Student: The target is the N-terminal domain of an IS110-like transposase from Gammaproteobacteria: MKKSVVQNINVGVDVGKDCLDIHIRPLEEYLKVSNDKKGIGEALKRLRQLTVERIVIEATGRYEMAFVSACAKAALPFSVVNPVHVKRFAGAIGRKAKTDKLDAALIAHFSEVIQPALSTLKPENIQKMADAVARRNQLLEMQTREKNRLQIMQKLFNQV

The starting design is a 63-residue minibinder: DEFREQIASLLVRILKNADKFSDIQLDFLFQALLSIAESGDPEEIEERTEDLSDLIDYIIEQQ

The two are predicted to dock like this:
Amino acid sequence: MKKSVVQNINVGVDVGKDCLDIHIRPLEEYLKVSNDKKGIGEALKRLRQLTVERIVIEATGRYEMAFVSACAKAALPFSVVNPVHVKRFAGAIGRKAKTDKLDAALIAHFSEVIQPALSTLKPENIQKMADAVARRNQLLEMQTREKNRLQIMQKLFNQV
Amino acid sequence: DEFREQIASLLVRILKNADKFSDIQLDFLFQALLSIAESGDPEEIEERTEDLSDLIDYIIEQQ
């Protein structure tokens, strides 16, 4: 008796400055979360409920570091992929290159059928990335507080 | 024709490297190549075979 082939969960992550778009195959589930500790935490909570085979993250060169670090710390299987390979995939399957190139669903499909090799981070590099993300988040929180204070001062000034 | 040679060349390349692909990867490569061949448009075939060729290189290099 042949056993049925169980499709493994493959995740595509389209990384933006402020948001992560996440598509989960074969479930066809979509998540959009903030690209910060809270949003990443929400995404990981969902992904840990699943038996994820691979999470493919397009390398933007800048904004993926927080999510990549979180995946590494959670021991989730991830692969950081140069966008050019996802573009070649879109071309090979006959998709137009307009907006589909950076679609989380396309990246999840790429993960499922191309099966890129998992990325590996050494423990010390994981900690360095986590520290850098934490420092950046501290600075952003300080900027937000300063902006709010300036707005209050401007309102008080305008009253006189 | 020219695009038949392109498709045949990729098919041979996939078969010669079959031991380097998982079953899922191999199924995808065959399905993609068939889809390209069935498109019937020489310009589309040329573009998509080039993209597929680059993907094959990528997959092999990952090994």
């Amino acid at each position: 008796m042949k056993k049925s082939v169980v499709q493994n969960i493959n995740v595509g992550v389209d990384v933006g400055k402020d948001c992560l778009d996440i598509h989960i195959r074969p479930l066809e589930e979509y998540l959009k979360v903030s690209n910060d500790k809270k949003g990443i935490g929400e995404a990981l909570k969902r992904l840990r409920q699943l038996t994820v085979e691979r999470i493919v993250i397009e390398a933007t060169g800048r904004y993926e570091m927080a999510f990549v670090s979180a995946c590494a710390k959670a021991a989730l299987p991830f692969s950081v992929v140069n966008p050019v390979h996802v573009k070649r995939f879109a071309g090979a399957i006959g998709r137009k290159a307009k907006t589909d190139k950076l679609d989380a669903a396309l990246i999840a499909h790429f993960s499922e059928v191309i099966q890129p090799a998992l990325s590996t981070l050494k423990p010390e590099n994981i900690q360095k990335m986590a520290d850098a993300v934490a420092r950046r988040n501290q600075l952003l929180e300080m900027q937000t507080r300063e902006k709010n204070r300036l707005q209050i001062m401007q309102k008080l000034f305008n009253q006189v | 024709d020219e695009f038949r040679e392109q498709i045949a060349s990729l098919l041979v390349r996939i078969l010669k490297n079959a031991d380097k692909f998982s079953d899922i990867q191999l199924d995808f490569l065959f399905q993609a190549l068939l889809s390209i061949a069935e498109s019937g448009d020489p310009e589309e075939i040329e573009e998509r075979t080039e993209d597929l060729s680059d993907l094959i290189d990528y997959i092999i290099e990952q090994q």

How does it sit?

Tutor: Its second and third helices cover a largely helical patch. Binder F28 and L55 meet target F89 and I114, while binder D51 and D54 form salt bridges with target R88. All structures and outcomes here are computed predictions, not measurements. Each mutant is compared with the template, the best binder so far.

Student: The first mutant has I to W at position 24, Q to L at 25, D to S at 51 and Y to L at 58. The old residues touch target Q115, I114, R88 and H85, respectively. Is it worth keeping?

Tutor: No, predicted binding declines sharply. No reliable pose emerges, so no single mutation can be blamed.

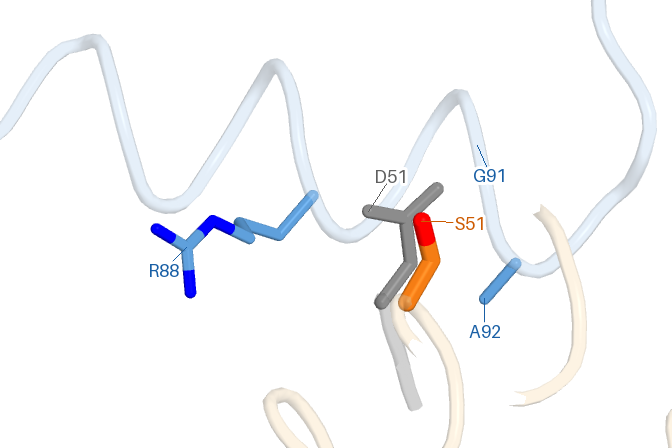
D to S at position 51 near target R88, G91 and A92, with the old side chain gray, the new orange and the target blue. Each close-up shows one of several predicted models, with close polar atoms joined by dashes; a bond that most other predictions lack is treated as absent in the text.

Student: Do I to V at position 24 and D to T at 51, beside target Q115 and R88, weaken or strengthen the grip?

Tutor: They greatly weaken the modelled grip, leaving the pose uncertain. Both new residues branch near the backbone, and threonine in particular may suit a helix poorly.

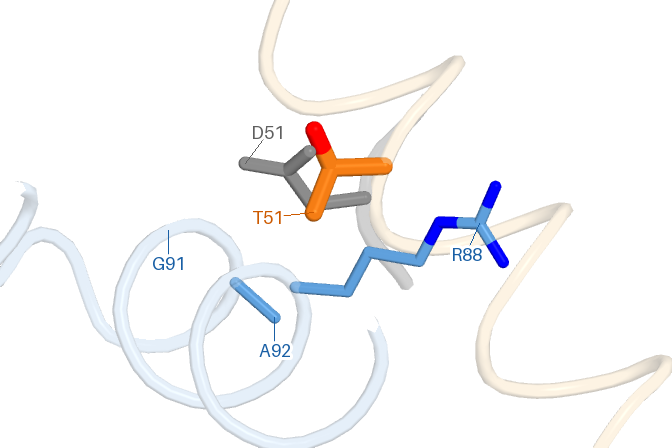
D to T at position 51, near target R88, G91 and A92.

Student: Take I to R at position 24, against target Q115, and A to V at 32, which has no steady contact. Does affinity go up or down?

Tutor: Up, by prediction, and this becomes the template. R24 forms a salt bridge with target E53 and hydrogen bonds to N8 and the E112 backbone, despite lying near target R54. V32 reaches target A92. Arginine's long, charged side chain seems suited to this polar edge, though either mutation may contribute.

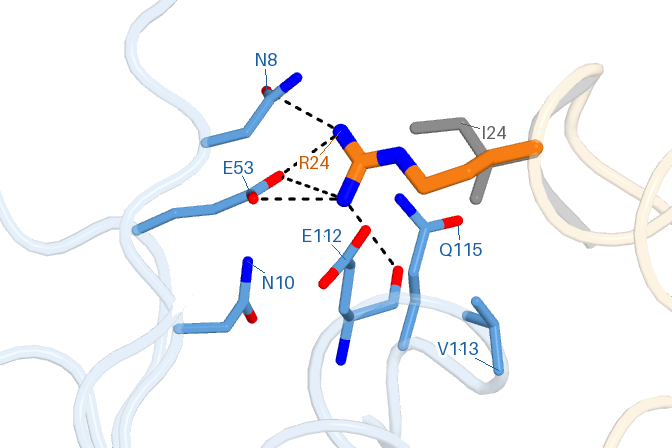
I to R at position 24, near target N8, E53, E112 and Q115.

Student: Next come Q to N at position 25, R to E at 48, L to N at 55 and I to V at 59. R48 bonds to the target's A92 backbone, and the rest touch target I114. Any effect?

Tutor: Yes, expected binding is far weaker, with no trustworthy pose. Shorter or more polar side chains may cover hydrophobic I114 poorly.

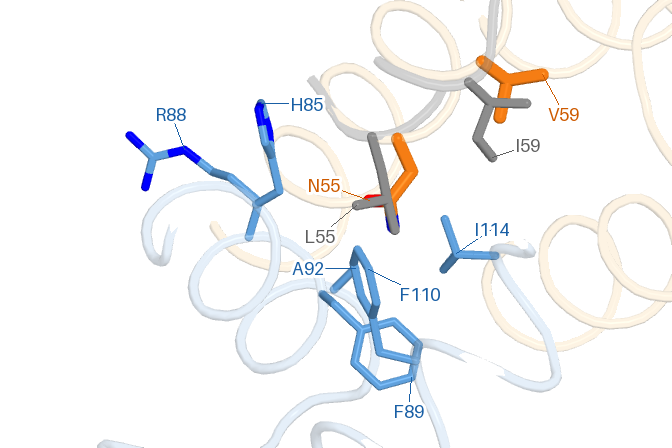
L to N at position 55 and I to V at 59, overlaid on the template's pose near target F89 and I114.

Student: Say what happens with R to Q at position 48, D to R at 51, D to N at 54 and I to Q at 59. The originals touch target A92, R88, R88 again and I114.

Tutor: The predicted interaction loosens greatly, and placement is uncertain. Removing both acids and adding a positive charge beside target R88 plausibly hurts.

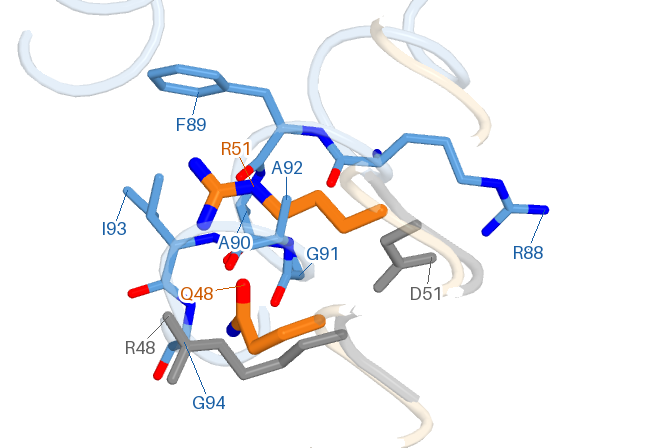
D to R at position 51 and R to Q at 48, overlaid on the template's pose near target R88, A92 and G94.

Student: Would you adopt Q to K at position 25, R to D at 48, Y to F at 58 and Q to L at 62? Y58 rests on target H85, and the others bond to the target backbone.

Tutor: No, computed binding falls steeply, without a dependable pose. Up to three backbone hydrogen bonds are at stake, which might explain it.

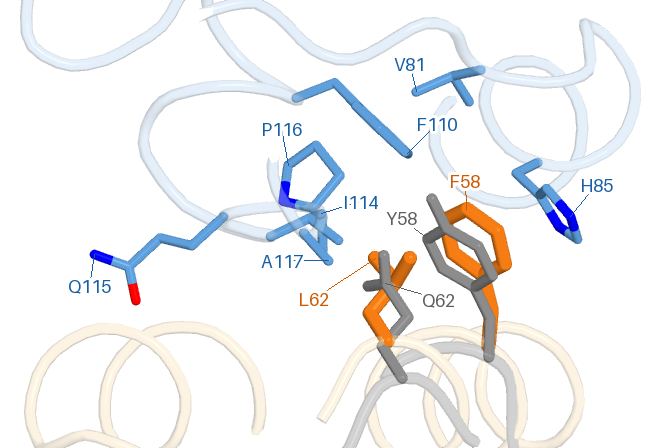
Y to F at position 58 and Q to L at 62, overlaid on the template's pose near target H85, P116 and A117.

Student: Consider L to R at position 11, F to M at 21, D to S at 51 and I to L at 60. Only D51 has steady contacts, with target R88, G91 and A92. Weaker or stronger?

Tutor: Stronger in the prediction, so all four enter the template. S51 keeps those neighbors without the salt bridge, the other three still lack steady contacts, and binder R24 no longer sits close to target R54. The contacts don't establish the cause, and S51 also appeared in the first mutant.

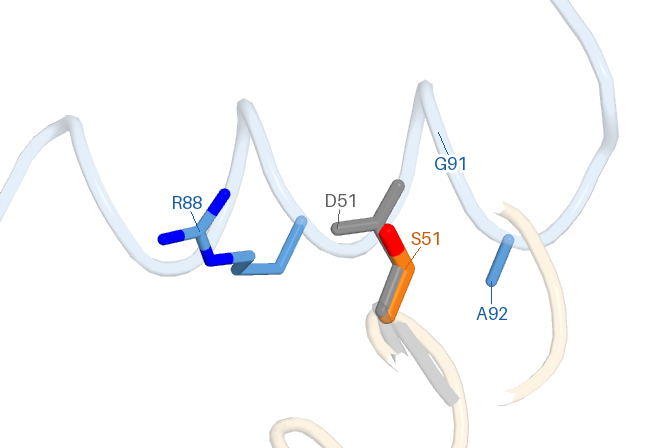
D to S at position 51, near target R88, G91 and A92.

Student: Where does affinity go with R to K at position 24, F to M at 28, Y to F at 58 and I to V at 59? R24 pairs with target E53, and the rest touch target I114.

Tutor: Down, as modelled. K24 only grazes the target and M28 loses target I93, while F58 and V59 keep their partners. That points toward positions 24 and 28.

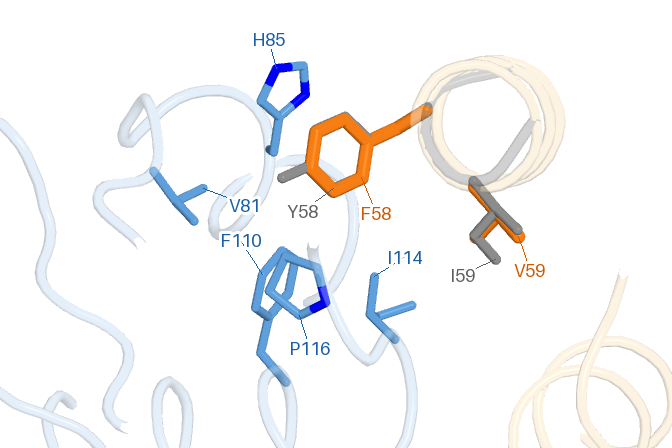
Y to F at position 58 and I to V at 59, near target H85, F110 and I114.

Student: Do M to L at position 21, S to T at 22, R to M at 24 and F to H at 28 matter? M21 lacks steady contacts; the others touch target Q115, E53 and F89, respectively.

Tutor: Yes, predicted binding weakens greatly. T22 keeps its hydrogen bond, but M24 hardly engages and H28 retains only target V113. Histidine is probably too polar for this hydrophobic patch.

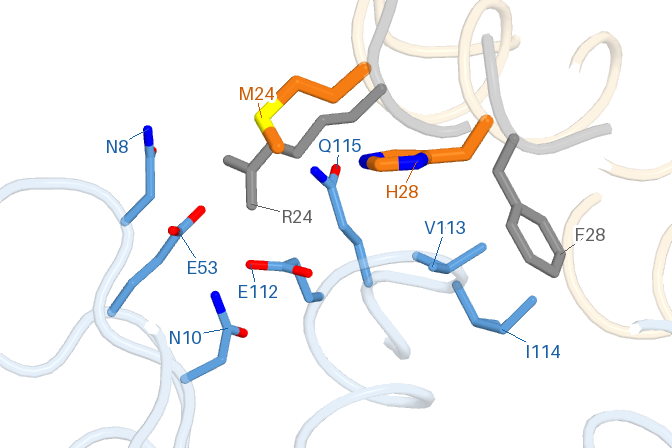
R to M at position 24 and F to H at 28, near target E53, V113 and I114.

Student: Describe R to K at position 24, Q to N at 25, F to L at 28 and R to K at 48, which replace partners of target E53, I114, I93 and A92.

Tutor: The modelled interaction is much looser. N25 still bonds to the target backbone, but L28 loses I93 and neither lysine keeps arginine's polar bonds. Positive charge alone seems insufficient.

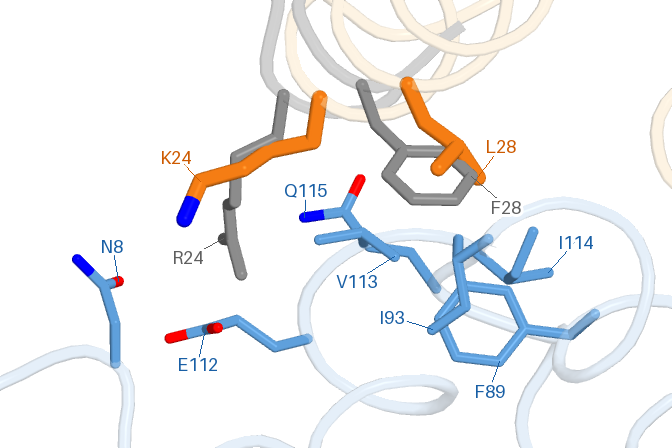
R to K at position 24 and F to L at 28, near target F89, I93 and E112.

Student: Are F to I at position 28 and Y to R at 58 worth keeping? The two rings cover target F89, I93, H85 and F110.

Tutor: No, expected binding drops sharply and no convincing pose remains. Losing both rings probably strips away too much packing.

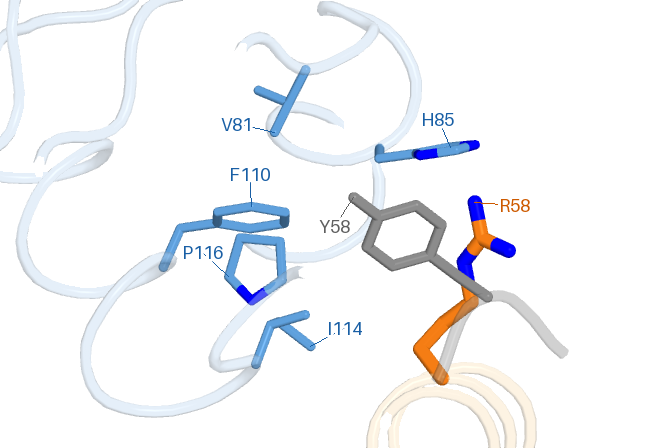
Y to R at position 58, near target H85, F110 and I114.

Student: How does the grip respond to I to L at position 59 and Q to V at 62, whose originals meet target I114 and the A117 backbone?

Tutor: It is predicted to weaken. L59 still touches I114, but V62's side chain cannot hydrogen bond and it loses contact. Binder S51 and L55 also leave target R88, suggesting the helix shifts.

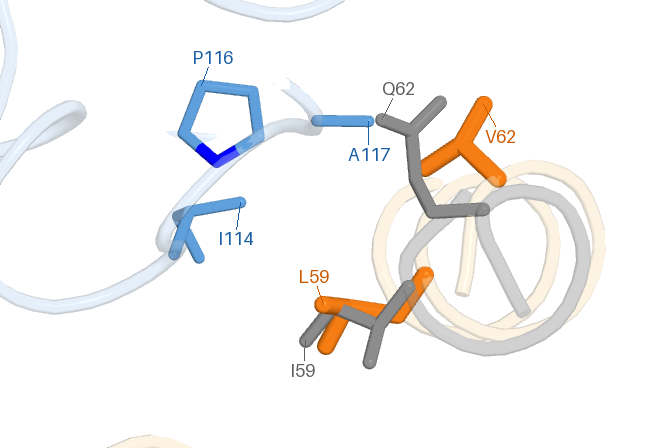
I to L at position 59 and Q to V at 62, near target I114, P116 and A117.

Student: Up or down for Q to W at position 25, at the target's I114 backbone, and Y to F at 58, against target H85 and F110?

Tutor: Computed affinity goes far down. Both keep their contacts, but binder S22 loses its bond to target Q115, and R24 its salt bridge. Bulky tryptophan may displace those neighbors.

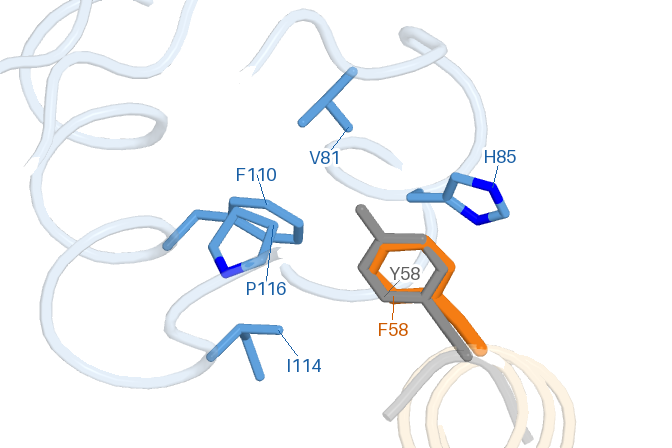
Y to F at position 58, near target H85, F110 and P116.

Student: Does anything change with F to L at position 28, E to D at 44, S to E at 51 and L to G at 55? F28 and L55 share target F89, S51 meets target R88, and E44 has no steady partner.

Tutor: Yes, predicted binding is far weaker. D44 gains a salt bridge with target K96 and E51 bonds to the A92 backbone, but L28 and G55 both lose F89. New polar bonds apparently cannot replace that packing, and glycine may also destabilize the helix.

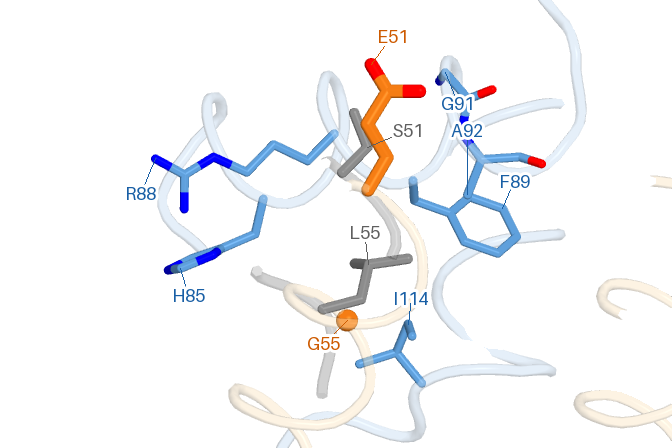
S to E at position 51 and L to G at 55, near target R88, F89 and I114.

Student: Say what F to Q at position 28, L to F at 52, Y to Q at 58 and Q to L at 62 do. The originals touch target F89, A92, H85 and A117.

Tutor: They greatly loosen the expected interaction, leaving no credible pose. Glutamines are probably poor substitutes for rings against nonpolar surface.

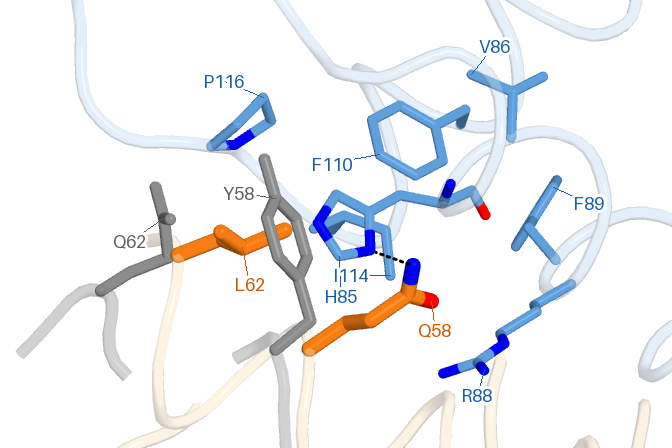
Y to Q at position 58 and Q to L at 62, near target H85, F110 and P116.

Student: Should we keep R to M at position 24 and I to F at 36? R24 pairs with target E53, and I36 just brushes target A92.

Tutor: No, modelled binding declines. F36 remains marginal, while M24 rests on target V113 and Q115 without polar bonds. This is the clearest hint that the arginine matters.

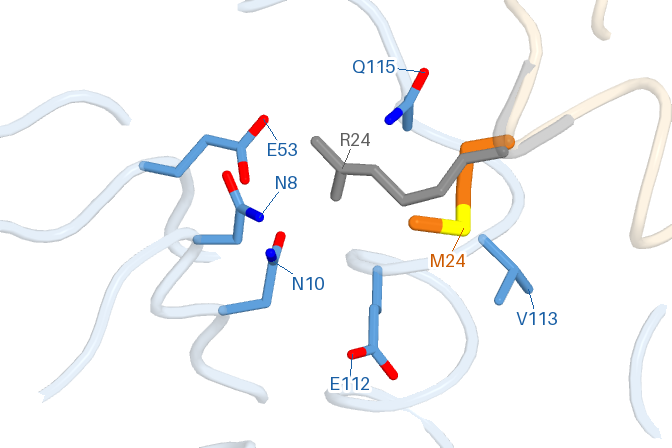
R to M at position 24, near target E53, V113 and Q115.

Student: Do Q to F at position 25, at the target's I114 backbone, and S to F at 51, against target G91 and A92, weaken or strengthen the grip?

Tutor: They weaken the predicted grip. Both rings make contact, but the hydrogen bond disappears and binder F28 and L55 lose I114. The bulk may prop the surfaces apart.

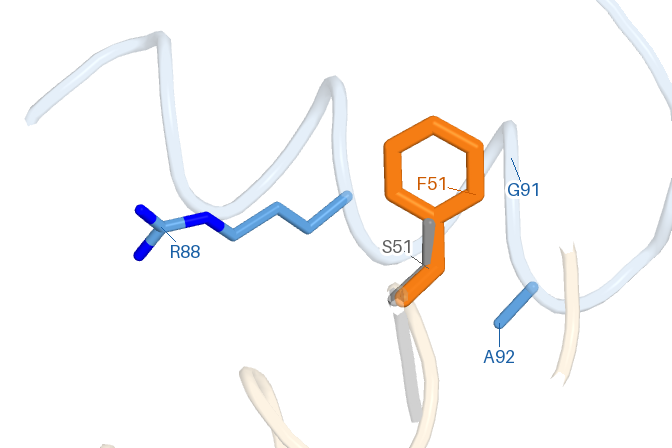
S to F at position 51, near target R88, G91 and A92.

Student: Which way does affinity move with S to T at position 51, beside target R88, and Y to S at 58, on target H85 and F110?

Tutor: Far down, by prediction. T51 makes little contact. S58 hydrogen bonds to target H85 and R88, but the ring's packing and binder D54's salt bridge vanish, probably a poor trade.

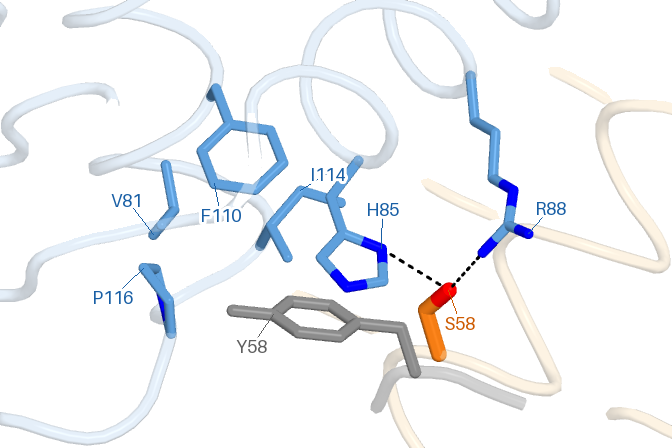
Y to S at position 58, near target H85, R88 and F110.

Student: Do R to E at position 24, paired with target E53, and F to L at 28, on target I93 and I114, affect binding?

Tutor: Yes, computed binding weakens greatly. E24 scarcely touches the target, perhaps repelled by E53 and E112, and L28 loses both isoleucines.

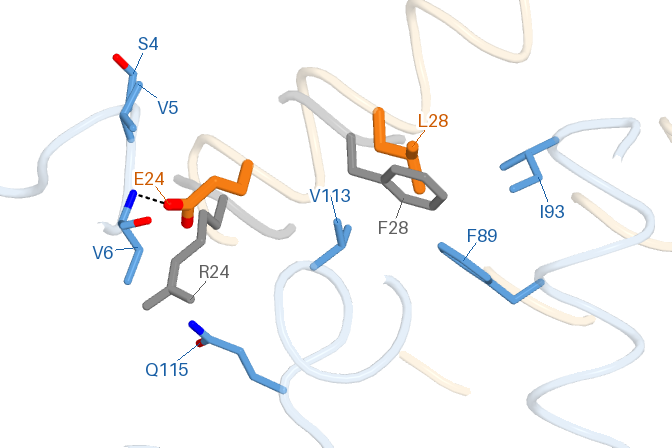
R to E at position 24 and F to L at 28, near target F89, I93 and V113.

Student: Which design is best overall?

Tutor: The seventh mutant, carrying R11, M21, R24, V32, S51 and L60, has a confidently modelled interface and is predicted to bind far better than the start: DEFREQIASLRVRILKNADKMSDRQLDFLFQVLLSIAESGDPEEIEERTESLSDLIDYILEQQ

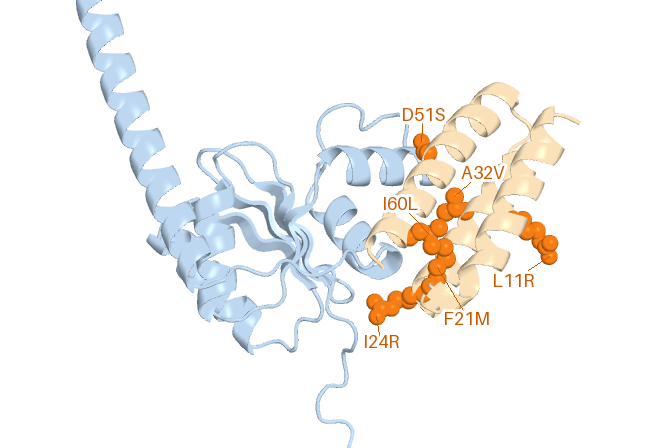
The final complex, with the target pale blue, the binder pale orange and the changed side chains as orange spheres.

Student: What does this target want from a binder?

Tutor: Mutations always came in groups, so individual roles are inferred. The predictions favor a hydrophobic center, with binder F28, L55, Y58 and I59 around target I114, and V32 and L52 against target A92. At the edges, they favor arginine at 24 facing target E53, an acid at 54 facing target R88, and hydrogen bonds from binder S22, Q25, R48 and Q62. Small serine fits at 51. They disfavor replacing the rings at 28 and 58, putting bulk at 25 or 51, substituting lysine for the contacting arginines, and giving up central packing for new polar bonds.